User: The target is a copper chaperone from Paenibacillus: MNDIKVSVGNLCACKEAAIRNAFAGRGALAAINVQEGMIYISYDSRLIYFVEMLEMIEEQGCSVKKLIK

The starting nanobody, numbered sequentially, is: QVQLVETGGGLVQPGGSLKLSCAASGSISGLLGRGWYRQAPGKQRELVATMLSADDSLSEDSVKGRFTISRDNAKNTVYLQMNSLKPEDTAVYYCNALYNGRRLTDYWGQGTQVTVSS

In silico complex, binder last:
Amino acid sequence: MNDIKVSVGNLCACKEAAIRNAFAGRGALAAINVQEGMIYISYDSRLIYFVEMLEMIEEQGCSVKKLIK
Amino acid sequence: QVQLVETGGGLVQPGGSLKLSCAASGSISGLLGRGWYRQAPGKQRELVATMLSADDSLSEDSVKGRFTISRDNAKNTVYLQMNSLKPEDTAVYYCNALYNGRRLTDYWGQGTQVTVSS
Repeated sequence: MNDIKVSVGNLCACKEAAIRNAFAGRGALAAINVQEGMIYISYDSRLIYFVEMLEMIEEQGCSVKKLIK
Repeated sequence: QVQLVETGGGLVQPGGSLKLSCAASGSISGLLGRGWYRQAPGKQRELVATMLSADDSLSEDSVKGRFTISRDNAKNTVYLQMNSLKPEDTAVYYCNALYNGRRLTDYWGQGTQVTVSS
């Protein structure tokens, strides 16, 4: 399991459950911090690529800014 | 559009070293990361190491301490220095670049074979 942080815009509490459920469907764990504008992801790099993770985030109406270690 | 070209693969004995290069032609704004994946026969493609938009990098645990990723922005090139190679590192290594300009897009190179065998 690997960890990555994603800095995002337009993140709100209303989107947390949808984001968590989308990642859980791909065997990943997402922890959302709305005040920081950050999503903390634990994932298996054999099961999901970065582009797919970011697409899932943008489908919820967020804008991806950066990937952070 | 971006094209990625990998070079530097080959056959090497266990314990040997190789340096892979990935040159990018063209550029678009919104670079989020550039790095390397690998795929061994019968296995899924997996991340090896990537440079993020800052000078940070991350790598798979099995290659930490042995592989080092670096870049030369003037040449638009990312490198993977592979040391202490093991037979289990045998794979096709693919360069990848991830952009979020107008939309999220990733680009893949053609792959370069690395074979670690005595």

Expert: All structures and outcomes here are computed predictions, not measurements.

User: Round 1 changes the binder: D to T at position 56, S to N at 57, L to E at 98 and L to F at 104. D56 and S57 contact target K69, while the leucines cover target F50, V51, L54 and E55. Does this damage the interface?

Expert: Yes, binding likely suffers greatly. No reliable bound arrangement emerges. Placing a charge against the target's hydrophobic F50 and V51 is one plausible cause.

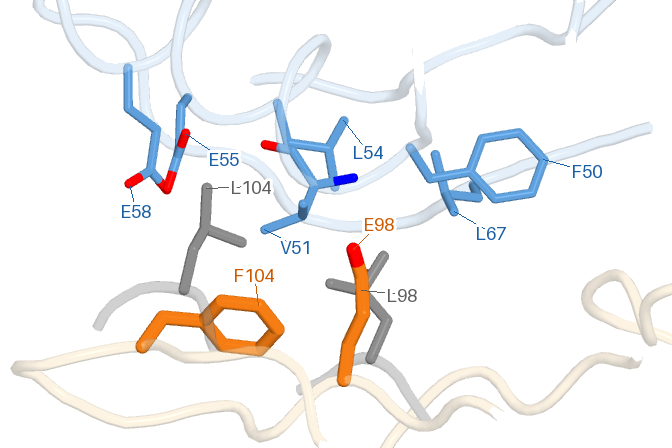
L to E at position 98 and L to F at 104 near target F50 and V51, with old side chains gray, new ones orange and target residues blue. Throughout, dashed lines are the polar contacts of just the one model drawn; the description keeps to bonds found in a majority of the models.

User: Tell me plainly whether L to M at position 58 with L to I at 98 helps or harms. L58 grazes target I4, Y43 and F50, and L98 rests on target F50 and V51.

Expert: It harms predicted binding severely, leaving the binder's placement uncertain. Both substitutions stay hydrophobic, so side-chain shape may matter.

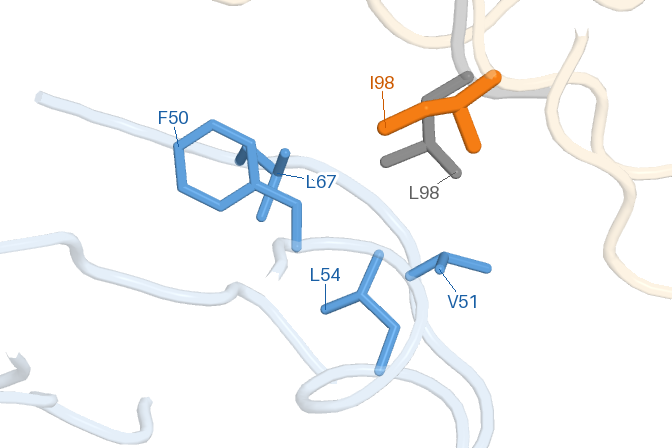
L to I at position 98 near target F50 and V51.

User: Round 3 makes L to R at position 52, S to D at 57, L to N at 58 and L to K at 104. L52 lies against target L67, I68 and K69, and the others sit as before. Does association weaken or strengthen?

Expert: It weakens sharply in the prediction, with no dependable complex. Three leucines become polar or charged, probably sacrificing hydrophobic packing.

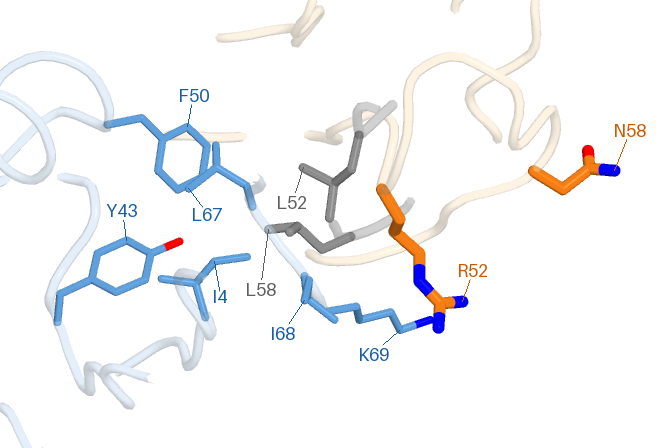
L to R at position 52 and L to N at 58 near target I4, L67 and I68.

User: Is the binder improved by S to Y at position 57, L to M at 58, N to R at 100 and L to Y at 104? N100 hydrogen-bonds to target E58 and the V64 backbone, and L104 covers target V51, L54 and E55.

Expert: It appears so in the prediction, making this the best design so far. Y104 keeps that packing and adds hydrogen bonds to target E55 and E58. M58 meets target N2 and K69, R100 keeps the backbone bond, and position 57 loses its bond to target K69. Broader contact may explain the gain, though no substitution is isolated.

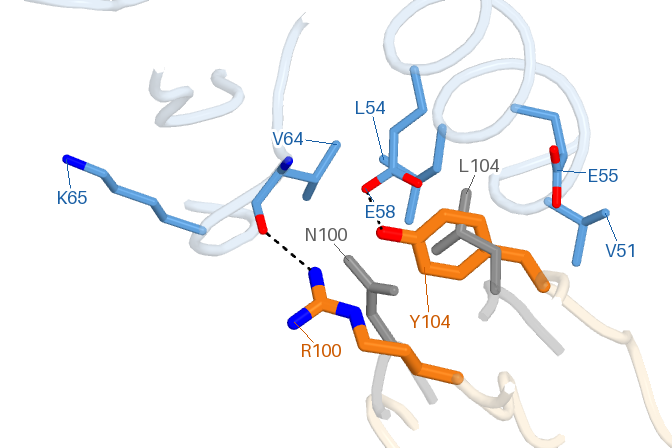
L to Y at position 104 and N to R at 100 near target E55, E58 and V64.

User: From that design, do L to F at position 52, S to G at 59, L to G at 98 and R to N at 100 make a better binder? L52 touches target I4 and L67 through K69, L98 touches V51, R100 bonds to V64, and S59 has no steady partner.

Expert: No, a far worse one is predicted, without a convincing fit. Glycine removes the side chain at 98, which may leave a cavity.

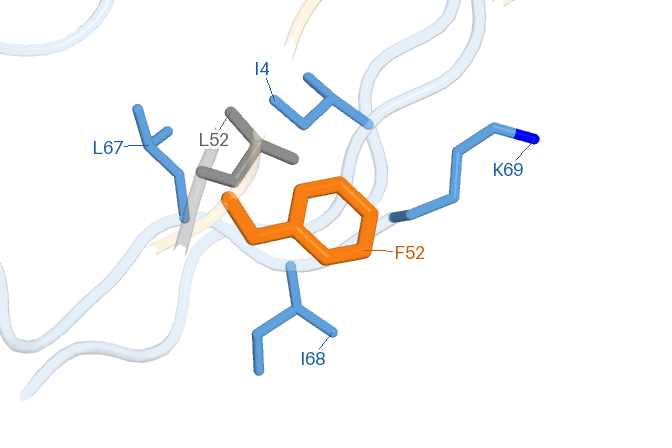
L to F at position 52 near target L67, I68 and K69.

User: Would A to D at position 54 with R to T at 100 damage the interface? Of the old pair, only R100 holds the target, at V64.

Expert: Yes, binding likely suffers. Binder D54 gains a salt bridge to target K66, but T100 loses contact. The new charge pair apparently cannot offset that loss.

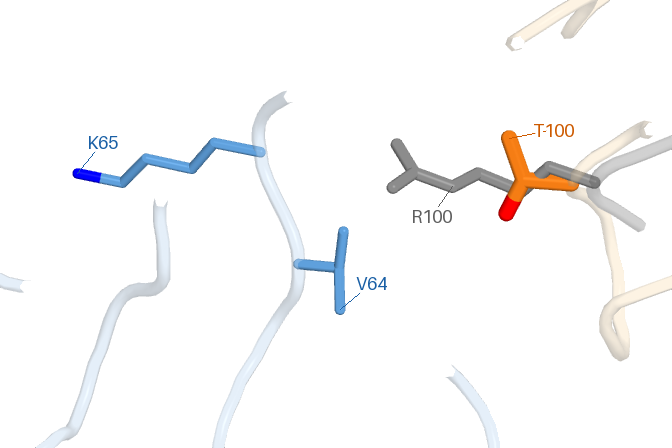
R to T at position 100 near target V64 and K65.

User: Round 7 makes L to M at position 52, M to L at 58, L to F at 98 and T to S at 105. The leucines sit as before, M58 contacts target N2 and K69, and T105 brushes target V51. Does it help or harm?

Expert: It harms modelled binding badly. With no trustworthy arrangement, contacts cannot explain why, though phenylalanine may crowd position 98.

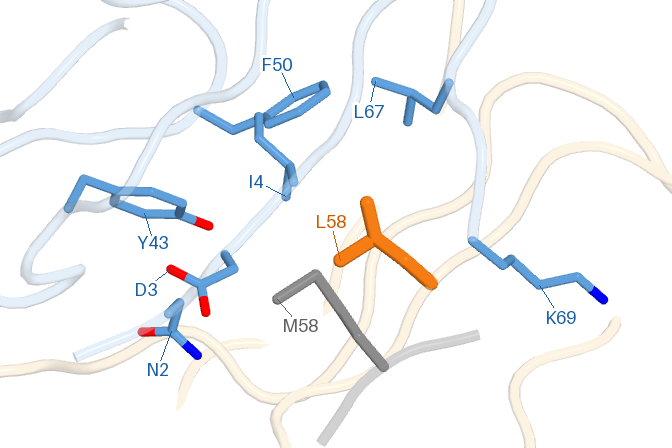
M to L at position 58 near target N2, I4 and K69.

User: Do R to S at position 100 and Y to I at 104 weaken or strengthen association? The old residues hydrogen-bond to target V64, E55 and E58.

Expert: They are expected to weaken it. I104 preserves the packing on the target's helix, but those hydrogen bonds disappear, perhaps outweighing the packing gained elsewhere on target F50 and V64.

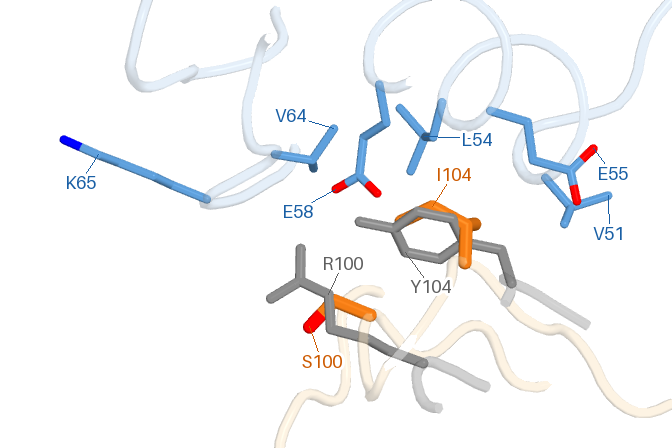
Y to I at position 104 and R to S at 100 near target E55, E58 and V64.

User: Is the binder improved by Y to L at position 99, R to N at 100, R to G at 102 and Y to I at 104? R100 and Y104 make those same bonds, while Y99 and R102 lack stable contacts.

Expert: It appears not; predicted binding hardly changes, so round 4's design stays. N100 retains the bond to target V64, I104 covers target V51, L54 and E58, and L98 regains target F50. Tyrosine's hydrogen bonds seem dispensable in this setting.

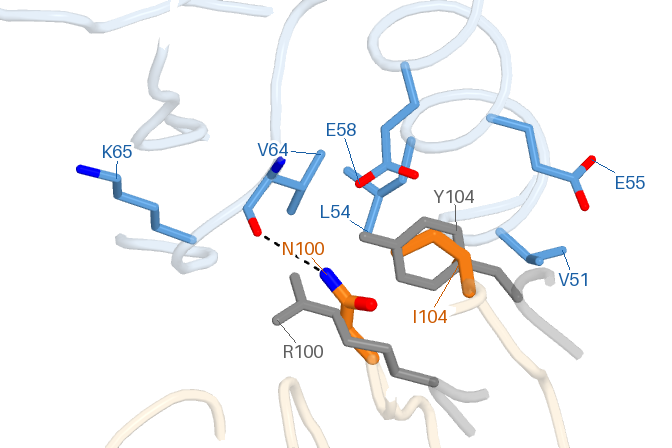
Y to I at position 104 and R to N at 100 near target L54, E58 and V64.

User: Round 10 makes S to L at position 59, L to Y at 98, T to Q at 105 and D to E at 106. All but S59 touch target V51, T105 only lightly. Is the interface damaged?

Expert: Yes, binding likely suffers heavily, and the binder finds no clear seat. Larger side chains may overcrowd the space around target V51.

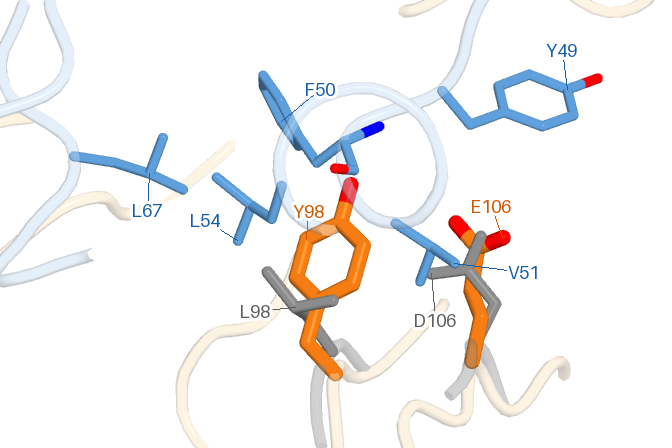
L to Y at position 98 and D to E at 106 near target Y49, F50 and V51.

User: Tell me whether G to L at position 33 with R to T at 100 helps or harms. G33 has no regular contact, and R100 bonds to target V64.

Expert: It harms predicted binding greatly, yielding no credible complex. T100 costs less in round 6, so leucine may distort the binder's first loop, or binder D54 may soften that earlier loss.

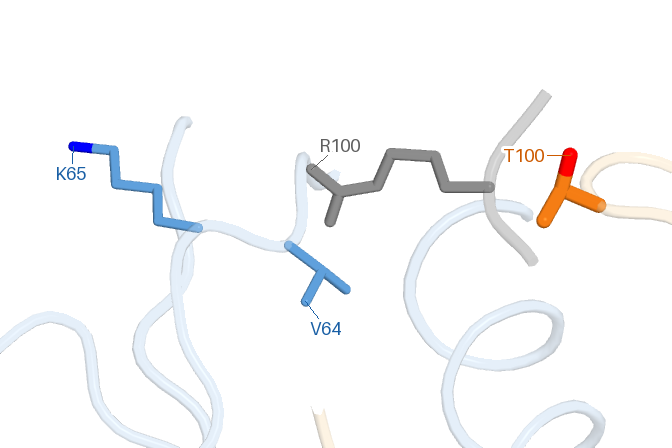
R to T at position 100 beside target V64 and K65.

User: Do L to I at position 98 and Y to I at 104 weaken or strengthen association? Both old residues touch target V51, with Y104 extending along the helix to E58.

Expert: They weaken it in the model. I98 touches target F50 instead of V51, and I104 lacks tyrosine's hydrogen bonds, although R100 gains a salt bridge to target E58. Since round 9 tolerates I104, isoleucine's branching near the backbone at 98 is the likelier problem.

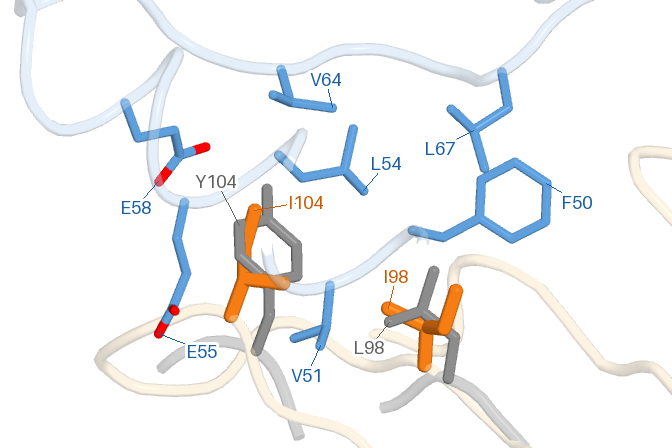
Y to I at position 104 and L to I at 98 near target F50, V51 and L54.

User: Is the binder improved by I to M at position 28, D to T at 56, R to T at 100 and Y to I at 104? I28 has no lasting contact, while the others hydrogen-bond to target K69, V64, E55 and E58.

Expert: It appears not; computed binding worsens greatly and the docking is uncertain. Removing several polar anchors together may be responsible.

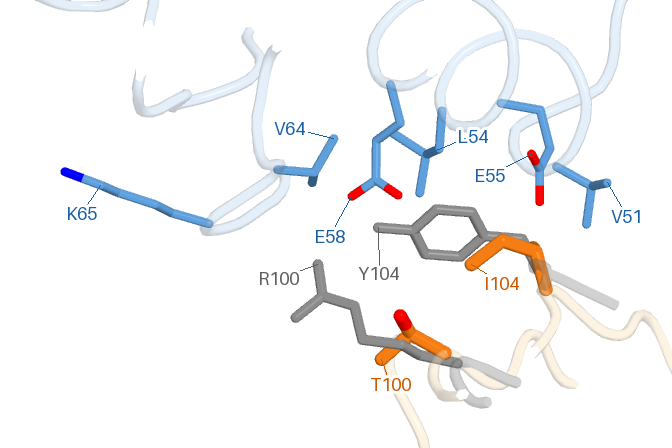
Y to I at position 104 and R to T at 100 near target E58 and V64.

User: Do L to M at position 52, S to R at 59, L to G at 98 and D to Y at 106 make a better binder? L52 touches target I4 and L67 through K69, L98 and D106 touch target V51, and S59 is unengaged.

Expert: No, a much worse one is predicted. The binder shifts, with M52 moving to target F50 and L54, and Y106 hydrogen-bonding to target E52. G98 scarcely reaches target V51, so lost packing may encourage the shift.

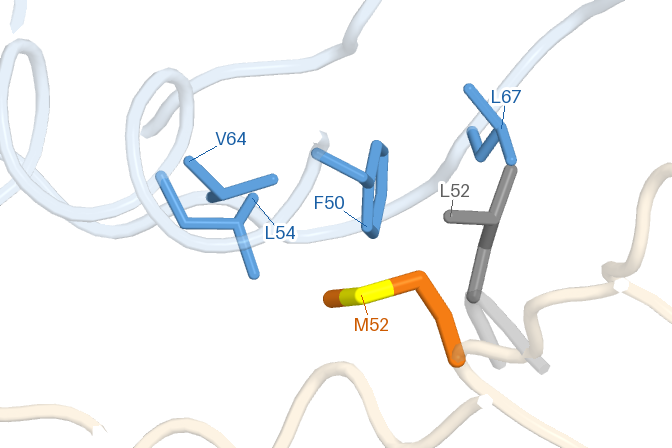
L to M at position 52 near target F50 and L54, with the old binder overlaid on the new arrangement.

User: Would R to M at position 34 with Y to I at 104 damage the interface? R34 has no steady partner, and Y104 spans target V51, L54, E55 and E58.

Expert: No, it likely benefits binding, and this becomes the best design so far. I104 covers target V51, L54 and E58, L98 regains target F50, and R100 forms a salt bridge with target E58. Smaller isoleucine may give arginine room, but round 12 has that bridge too. M34 might help indirectly, although it makes no steady target contact to explain this.

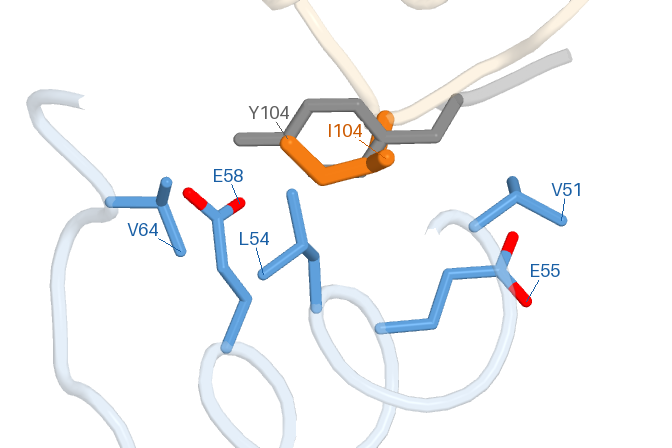
Y to I at position 104 near target V51, L54 and E58.

User: From there, round 16 makes L to I at position 98, R to Y at 100, I to V at 104 and D to E at 106. The old residues cover target F50, V51, L54 and E58. Does it help or harm?

Expert: It harms expected binding severely, with no well-defined complex. Tyrosine cannot supply the salt bridge, and the reshaped hydrophobic residues may fit the helix poorly.

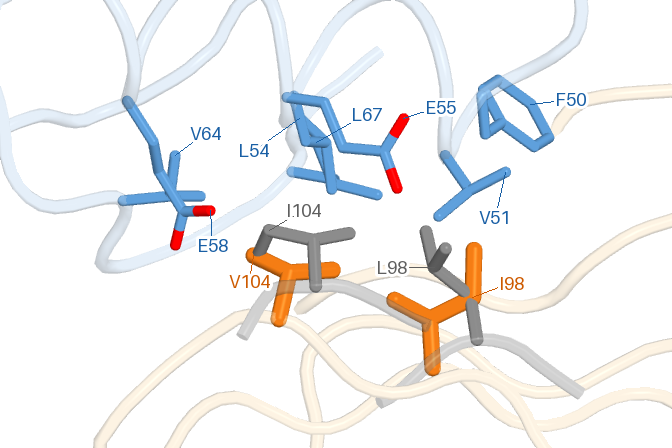
I to V at position 104 and L to I at 98 near target F50, V51 and L54.

User: Do R to T at position 100 and R to G at 102 weaken or strengthen association? R100 pairs with target E58, while R102 has no consistent contact.

Expert: They weaken predicted association greatly. Both new residues merely skim target E58, and framework contacts with target S45 and R46 vanish. Round 9 tolerates G102, which points toward the substitution at 100.

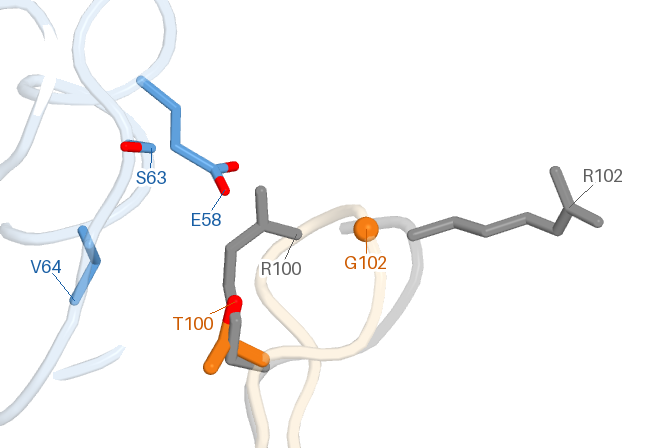
R to T at position 100 and R to G at 102 near target E58 and V64.

User: Is the binder improved by D to E at position 56, M to F at 58, L to Q at 98 and D to T at 106? D56 bonds to target K69, M58 touches target N2, I4, F50 and K69, and the other two share target V51.

Expert: It appears not; modelled binding worsens drastically, and placement is unresolved. Polar glutamine may suit that hydrophobic patch poorly, though any of the four could contribute.

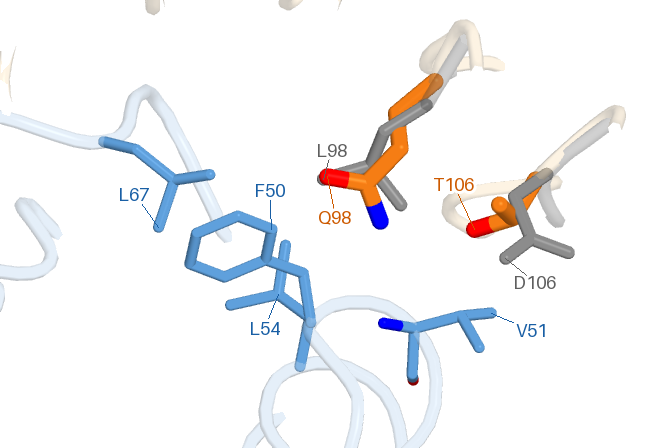
L to Q at position 98 and D to T at 106 near target F50 and V51.

User: Do L to W at position 52 and D to I at 106 make a better binder? L52 lies along target L67 through K69, and D106 against target V51.

Expert: No, the prediction is far worse. The binder repositions, with W52 against target L54, E58, V64 and L67, and I106 against target V51, E52 and E55. D56 loses its bond to target K69. Tryptophan may be too bulky for leucine's site.

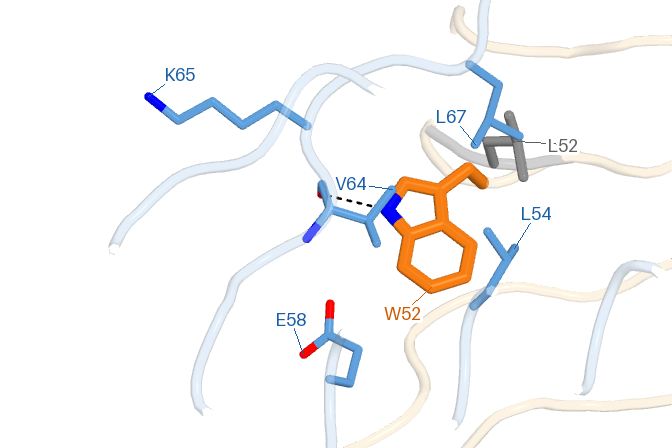
L to W at position 52 near target L54, E58 and V64, with the old binder overlaid on the new arrangement.

User: Which design is best overall, and what does this target want?

Expert: Round 15's design is predicted to bind far better than the start, with moderate confidence in its interface. It carries M34, Y57, M58, R100 and I104: QVQLVETGGGLVQPGGSLKLSCAASGSISGLLGMGWYRQAPGKQRELVATMLSADDYMSEDSVKGRFTISRDNAKNTVYLQMNSLKPEDTAVYYCNALYRGRRITDYWGQGTQVTVSS

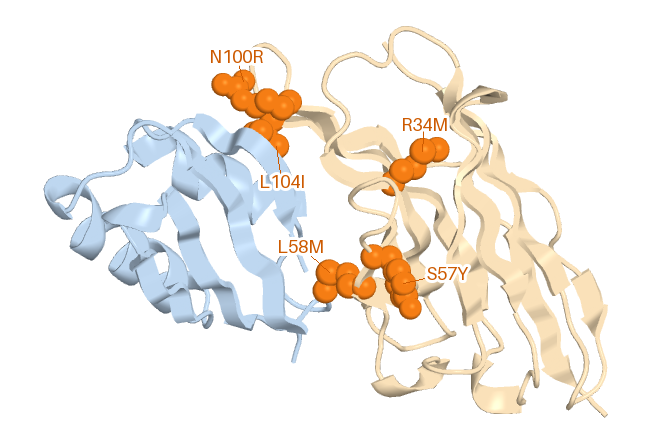
The final complex, with the target pale blue, the binder pale orange and side chains that differ from the start as orange spheres.

The predictions favor medium-sized hydrophobic side chains: L98 and I104 over the target's F50, V51 and L54 patch, L52 along target L67 through K69, and M58 by target N2 and I4. They also favor polar anchors, with D56 bonding to the target's K69 backbone, and arginine, or possibly asparagine, at 100 reaching target E58 or the V64 backbone. Binder D106 rests on target V51, while framework Y37 and W108 meet target Y49.

They disfavor serine or threonine at 100 and replacing either L52 or L98. Every such variant fares worse, although each also carries other substitutions.